Q: An aspartate sits among the tyrosines of a largely helical site on this YpoC-like domain-containing protein from Mammaliicoccus. How does the starting nanobody meet it?

Target: MIEKQDFIELEEQIEPLVINKQLKSDHAHQLLDQYYALIIGYIEQINQIDKFDISEISNYPVIPMNFEERYQYINDRIYHFMGYRQMVTLKDELIKMNARYQLKLKREAKLKQGD

Nanobody: QLQLVESGGGLVQAGGSMRLSCAASGFISYYPIGWHRQAPGKQRELVAKILGDAPFYDDSVKGRFTISRDNTKNTVYLQMNSLKVEDTAVYYCAARDALSRDNLEYWGQGTQVTVSS

The two are predicted to dock like this:
């Protein structure tokens, strides 16, 4: 289960490499690969899907605004600090959107039971 | 255990094209998966990799090689265009579980690519 702390642990390791302009190393690539994978895995987890597919995002209940354009931006820049910053922004949005979505599901389930 | 099987190698003339395939035995969404090559007497080097839809290329092949993935077949492709004699090597498919903290790596057996002048 992917949680906010999983992103924070990677961010603590990536941020010094961003500041020192050290994103070309194999170590930095491994961390950024993990961060990207966490984002995609989190989208899969919170939307209960097996395989993320950009062509299917209109069917996902929890997906940020302008996601297709932002996804393209990240894919072109995964090992660049600007791509990393967009991923951090996206992670924050996903966490907030999922929190709202979970509350919505709990309210709907309670109303269904309380008829 | 993830298993990787390369195919598509062989002999090609300089300036020609070739496509390599890497078939994975399992689900690879969280695996940075790609191609390394090793020429005789040289160290193995990363050629290209893909994670999700995010490709990465070594500078020596950028613009000539294209990596892609077919999620329905758990297969990664390397399209190699404008081949040079310097591209002659054994090409290995490799994957890493990006979500594992153990940094587990999986390697194929390799496929020979020979570019003749």

A: That aspartate, target D33, forms a salt bridge with nanobody K49, numbering each chain sequentially. CDR2 also covers target Y36, Y71 and Y79, while CDR1 reaches target E44 and CDR3 lies along target Q30 to L38. Every structure and binding effect here comes from computation, not measurement.

Q: What does D53->V in CDR2 do?

A: It is predicted to impair binding severely. D53 rests against target Y71 and hydrogen-bonds to it. Valine's side chain cannot make that bond, which may be why the variant has no reliable pose.

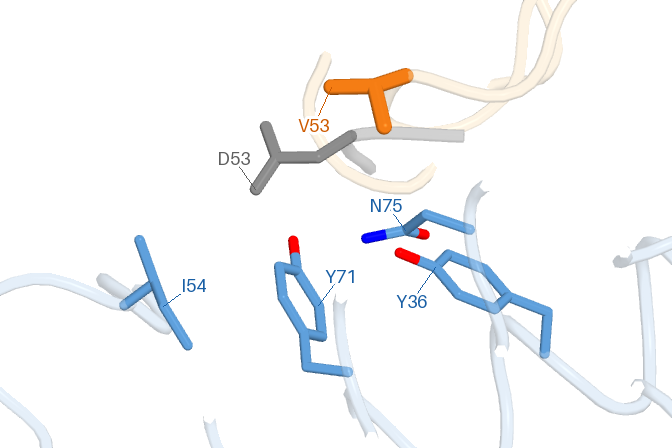
D53->V near target Y36, Y71 and N75, with the old side chain gray, the new one orange and target residues blue. Each close-up shows one of several predicted models, with close polar atoms joined by dashes; only those that persist from model to model count as bonds in the text.

Q: And its neighbor, A54->Y?

A: Computed binding falls steeply. A54 nestles against target Y36, N75 and I78, where a ring probably lacks room, and no convincing complex emerges.

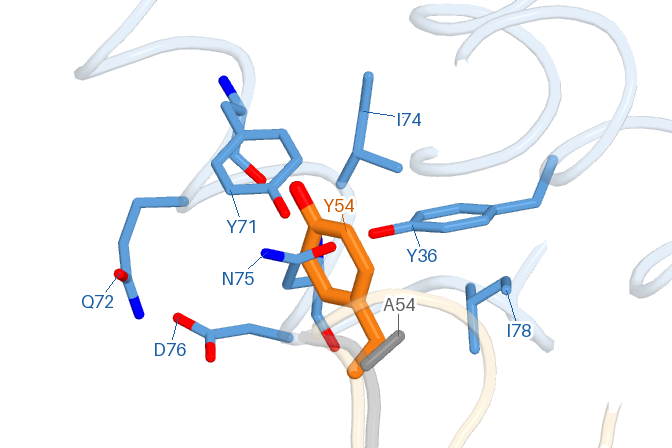
A54->Y overlaid on the earlier pose, near target Y36, N75 and I78.

Q: What about R96->A with L99->W in CDR3?

A: This is a poorer predicted binder. R96 contacts target Q30, and L99 covers target A37 and L38. The variant's placement is uncertain, and neither substitution can be blamed alone.

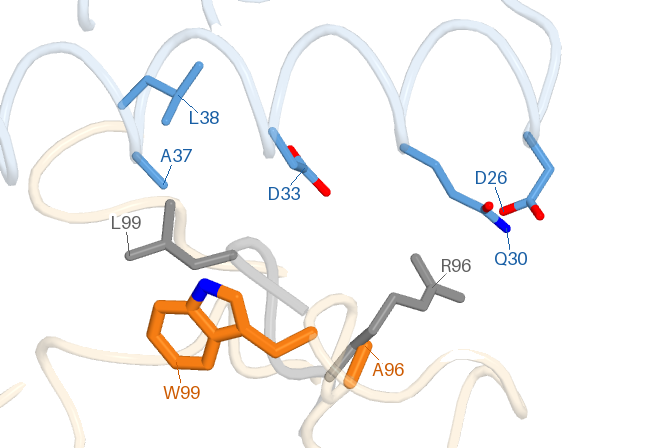
R96->A and L99->W overlaid on the earlier pose, near target Q30, A37 and L38.

Q: How do G52->V and F56->Y fare in CDR2?

A: Together they are predicted to boost binding greatly, and this variant becomes the parent sequence. G52 only grazes target Y36, whereas valine presses against it. Y56 keeps the ring's contacts with target H29 and Y79, and nanobody K49 gains a hydrogen bond to H29, though nanobody N71 loses one to target K51. Fuller nonpolar packing plausibly helps, but the credit belongs to the pair.

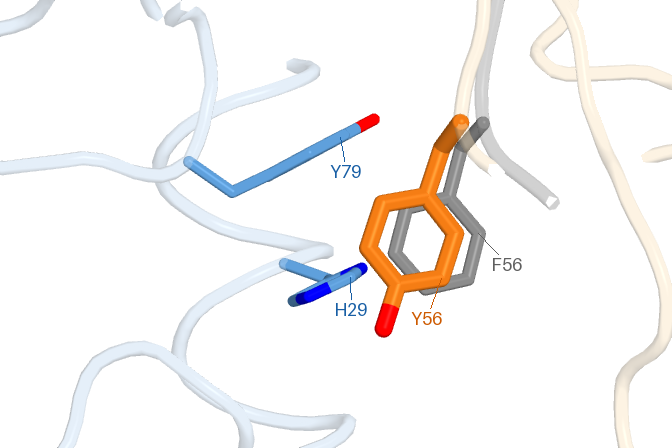
F56->Y beside target H29 and Y79.

Q: What happens with A54->M plus A98->Y in CDR3?

A: Computed binding drops sharply. A54 fits against target Y36, N75 and I78, and A98 against target D33. No dependable pose remains, suggesting that at least one spot cannot take the bulk.

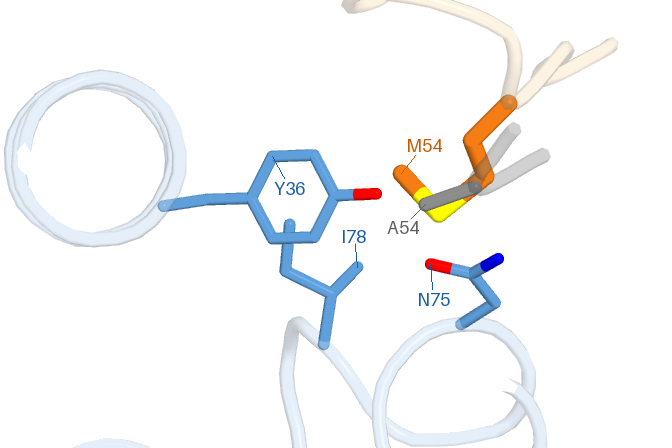
A54->M among target Y36, N75 and I78.

Q: And I33->V in CDR1?

A: It gives a much poorer predicted binder. Nanobody I33 has no lasting target contact, yet the variant cannot be placed with confidence. The contacts do not explain this, though isoleucine may support the nanobody's own fold.

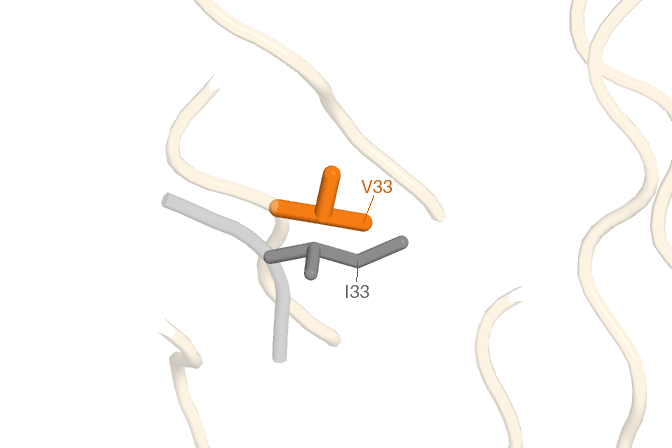
I33->V, with no target residue close enough to draw.

Q: What of Y30->H in CDR1 with E105->Y in CDR3?

A: Predicted binding is essentially unchanged, so the parent sequence stays. Histidine keeps Y30's hydrogen bond to target E44 but gives up its packing against target I40, G41 and E44. Y105 adds a hydrogen bond to target Q30, so gains and losses may cancel.

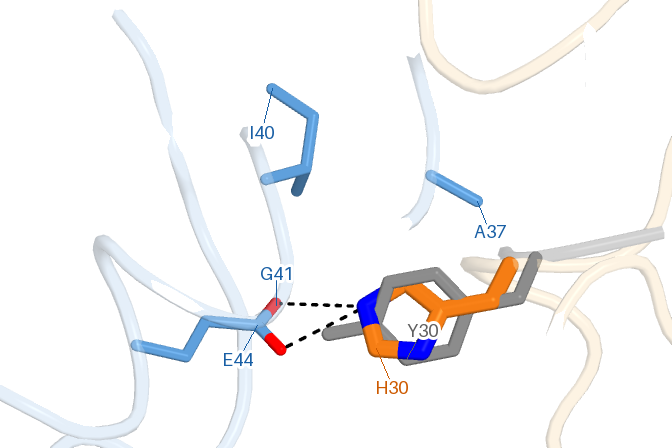
Y30->H near target I40, G41 and E44.

Q: How about D53->S with A98->P?

A: They are predicted to diminish binding greatly. S53 bonds to the backbone of target N75 instead of to target Y71, and P98 touches target Q34 and A37 as well as D33. The nanobody shifts, losing hydrogen bonds to target E44 and Y79, which the new contacts apparently cannot repay.

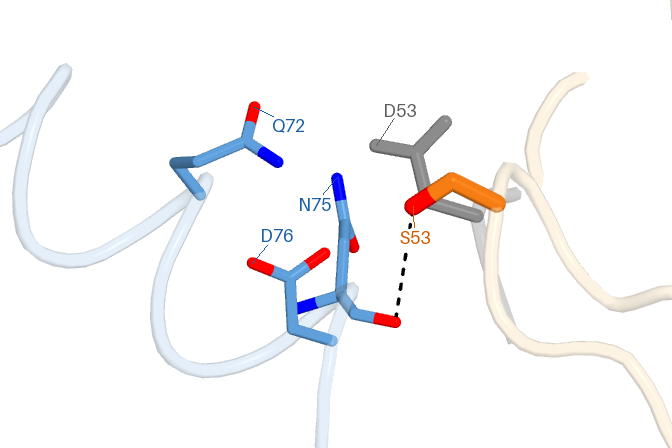
D53->S near target Q72, N75 and D76, with the old binder overlaid on the new pose.

Q: And Y30->H with D53->G?

A: Computed binding goes far down. The original residues hydrogen-bond to target E44 and Y71 respectively, and the variant has no trustworthy pose. Since H30 is tolerated alongside Y105, glycine is the likelier cause.

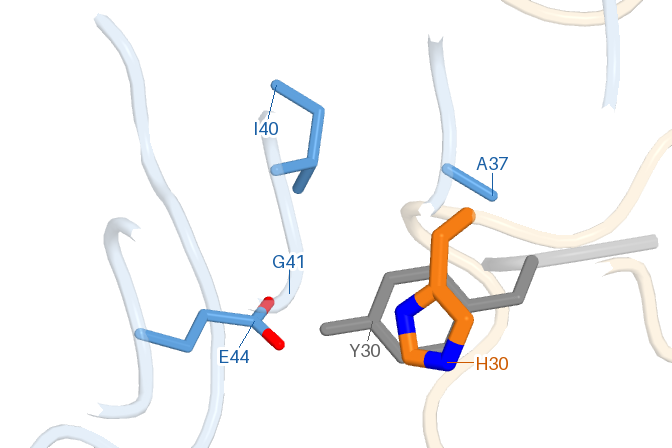
Y30->H beside target A37, I40, G41 and E44.

Q: What does K49->L do in CDR2?

A: It is predicted to impair binding. Lysine pairs with target D33 and hydrogen-bonds to target H29 and Y79. Leucine keeps only nonpolar contact with Y79 and the nanobody moves, suggesting that the charged tip helps position it.

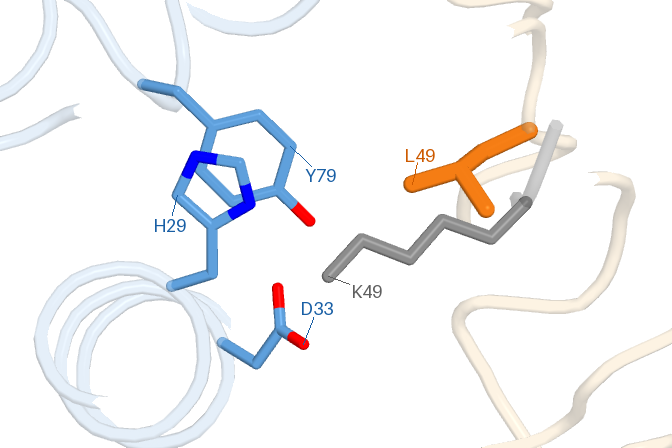
K49->L near target H29, D33 and Y79.

Q: What about Y56->L with R96->V?

A: The result is a far poorer predicted binder. L56 still reaches target Y79 but not H29. Valine forfeits R96's contact with target Q30 and the salt bridge it makes to target D26 in the parent sequence. Nanobody K49 also lets go of H29, so several losses may contribute.

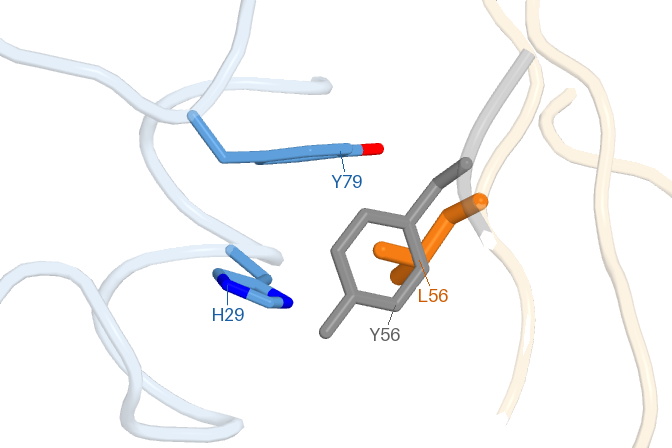
Y56->L beside target H29 and Y79.

Q: And Y30->N with Y56->A?

A: Predicted binding declines steeply. In a shifted pose, N30 lies against target D33 and Q34 rather than around E44, A56 leaves target H29 and Y79, and nanobody D53 loses target Y71. One or both rings probably help seat the nanobody.

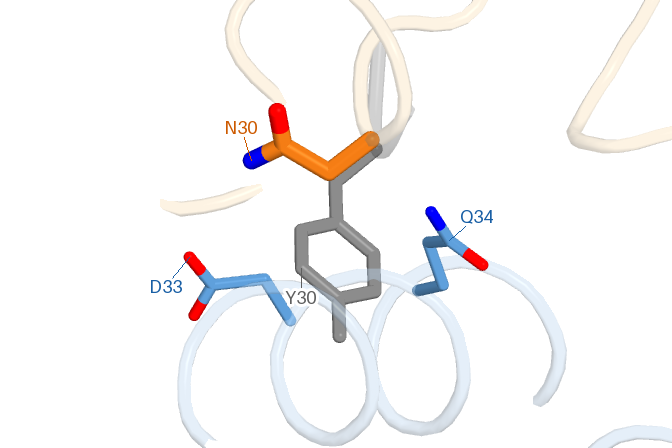
Y30->N near target D33 and Q34, with the old binder overlaid on the new pose.

Q: How do R96->H and S100->F fare in CDR3?

A: They are predicted to impair binding heavily. F100 leans on target Q34, which serine merely brushes, but H96 loses arginine's hold on target D26 and Q30. Shorter and mostly neutral, histidine seems a poor stand-in.

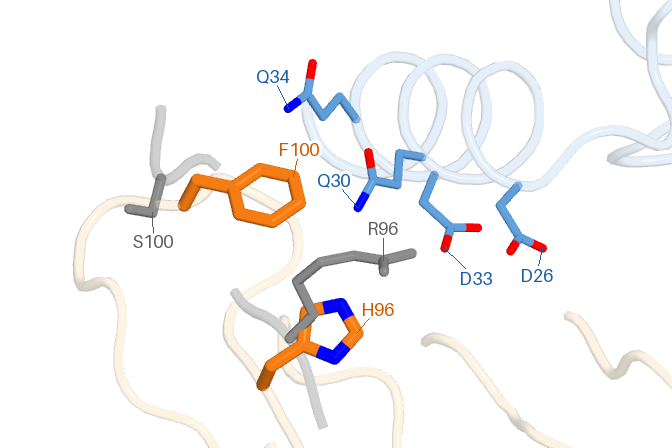
R96->H and S100->F near target D26, Q30 and Q34.

Q: What does S29->D do in CDR1?

A: Computed binding stays about level, and the substitution is not kept. Aspartate forms a salt bridge with target K51, which serine hardly reaches. However, nanobody F27 loses K51 and nanobody L99 loses target L38, perhaps offsetting the gain.

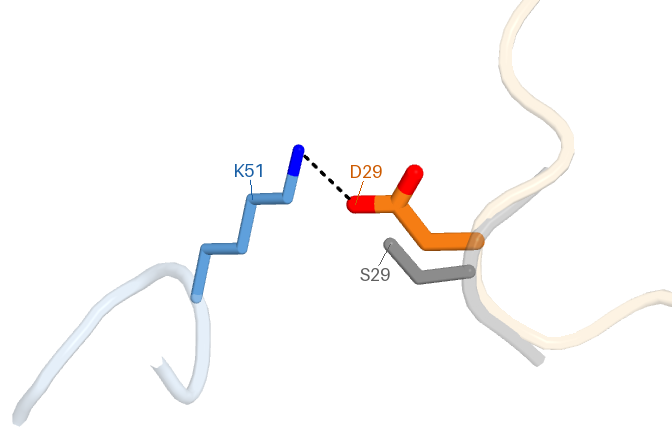
S29->D beside target K51.

Q: And F27->E with Y30->T in the same loop?

A: Computed binding goes down. F27 lies against target K51 and Y30 against target I40, G41 and E44, but neither replacement holds a contact. Glutamate does not pair with K51 despite their opposite charges.

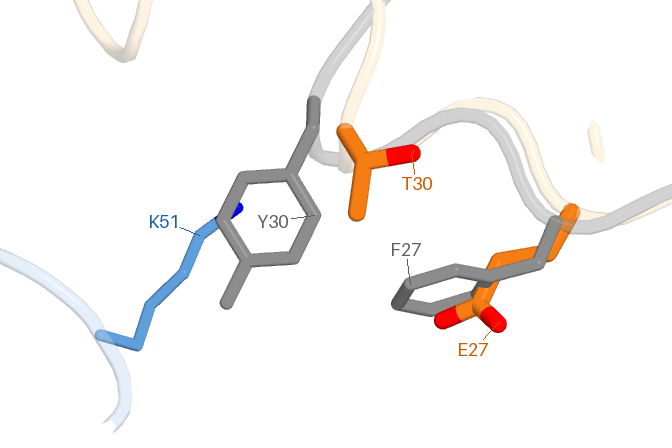
F27->E and Y30->T with target K51, the old binder overlaid on the new pose.

Q: What about D53->G with A98->P?

A: This is a much poorer predicted binder. D53 engages target Y71 and A98 touches target D33, while the variant finds no credible pose. Losing aspartate is a plausible cause, though proline's effect is not isolated.

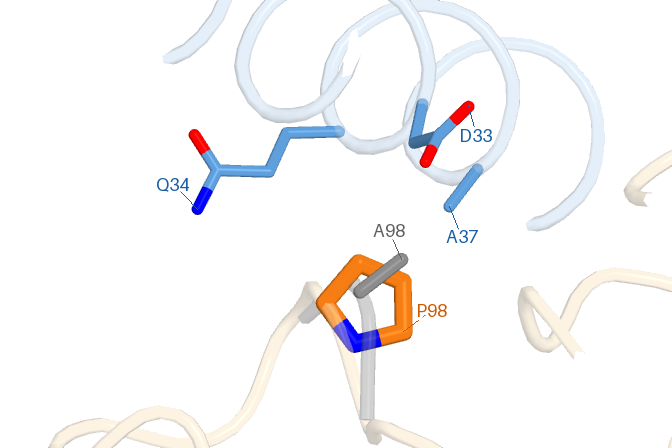
A98->P near target D33, Q34 and A37.

Q: And R96->Y alone?

A: It is predicted to diminish binding. Tyrosine loses the salt bridge to target D26 and only skims target Q30. This acidic stretch seems to prefer a long, positive side chain, consistent with the other position 96 variants.

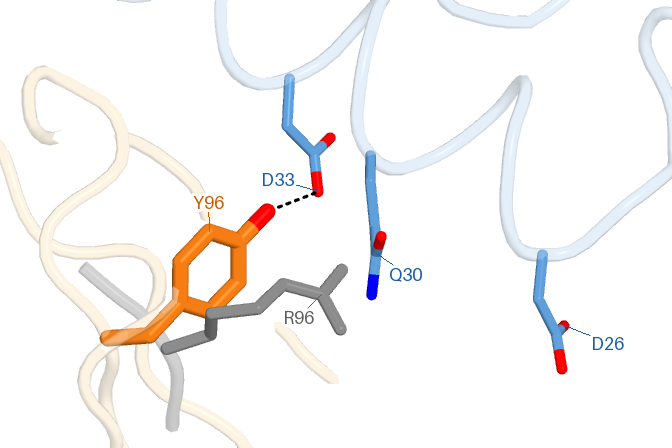
R96->Y near target D26, Q30 and D33.

Q: What does P32->L do in CDR1?

A: It is predicted to improve binding and joins the parent sequence. Leucine touches target D33 less than proline does, so the benefit looks indirect. Nanobody S29 gains hydrogen bonds to target E44 and the backbone of target F52, and nanobody V52 reaches target I40. Meanwhile, nanobody Y30 loses its E44 bond and F27 leaves target K51. Removing proline may let the loop resettle.

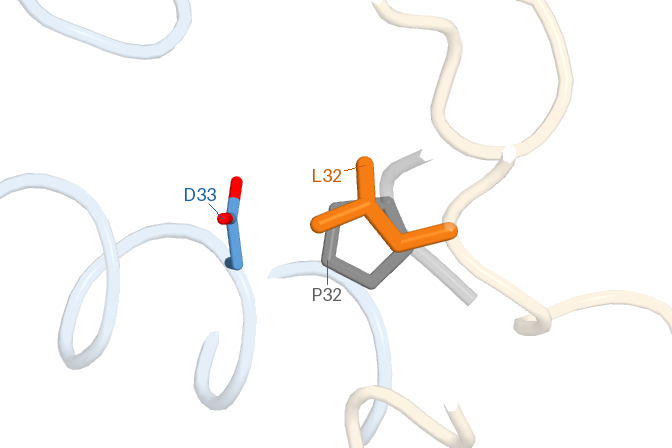
P32->L beside target D33.

Q: Which design is best overall?

A: The one carrying P32->L, G52->V and F56->Y. It is a far better predicted binder than the start, with a confidently modelled interface.

Its sequence: QLQLVESGGGLVQAGGSMRLSCAASGFISYYLIGWHRQAPGKQRELVAKILVDAPYYDDSVKGRFTISRDNTKNTVYLQMNSLKVEDTAVYYCAARDALSRDNLEYWGQGTQVTVSS

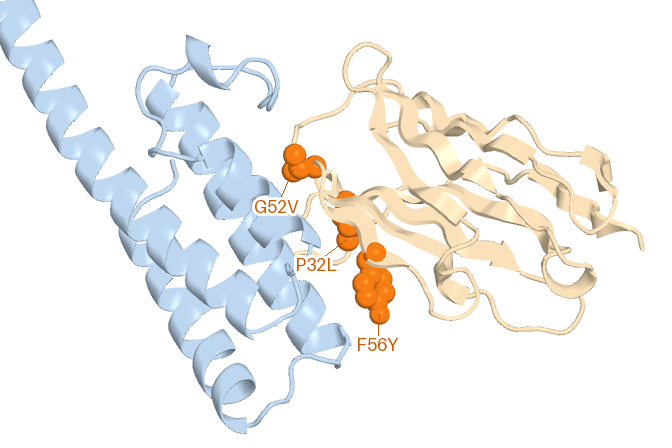
The final complex, with the target pale blue, the nanobody pale orange and side chains that differ from the start as orange spheres.

Q: What does this target want from a binder?

A: The predictions favor an interface centered on CDR2. Its polar anchors are a positive K49 for target D33 and Y79, and a hydrogen-bonding D53 for target Y71. Nonpolar L51 and V52 cover target Y36, a small A54 fits by target N75 and I78, and an aromatic residue at nanobody position 56 spans target H29 and Y79.

In CDR3, they favor positive R96, which pairs with target D33 in the final model, while L99 covers target A37 and L38. In CDR1, they favor L32 and I33, with S29 bonding to target E44 and Y30 lying over target A37 and G41.

They argue against bulk at nanobody position 54, replacing K49, D53 or R96, shortening I33, or removing the rings at 30 and 56, although the evidence on those rings comes from paired substitutions.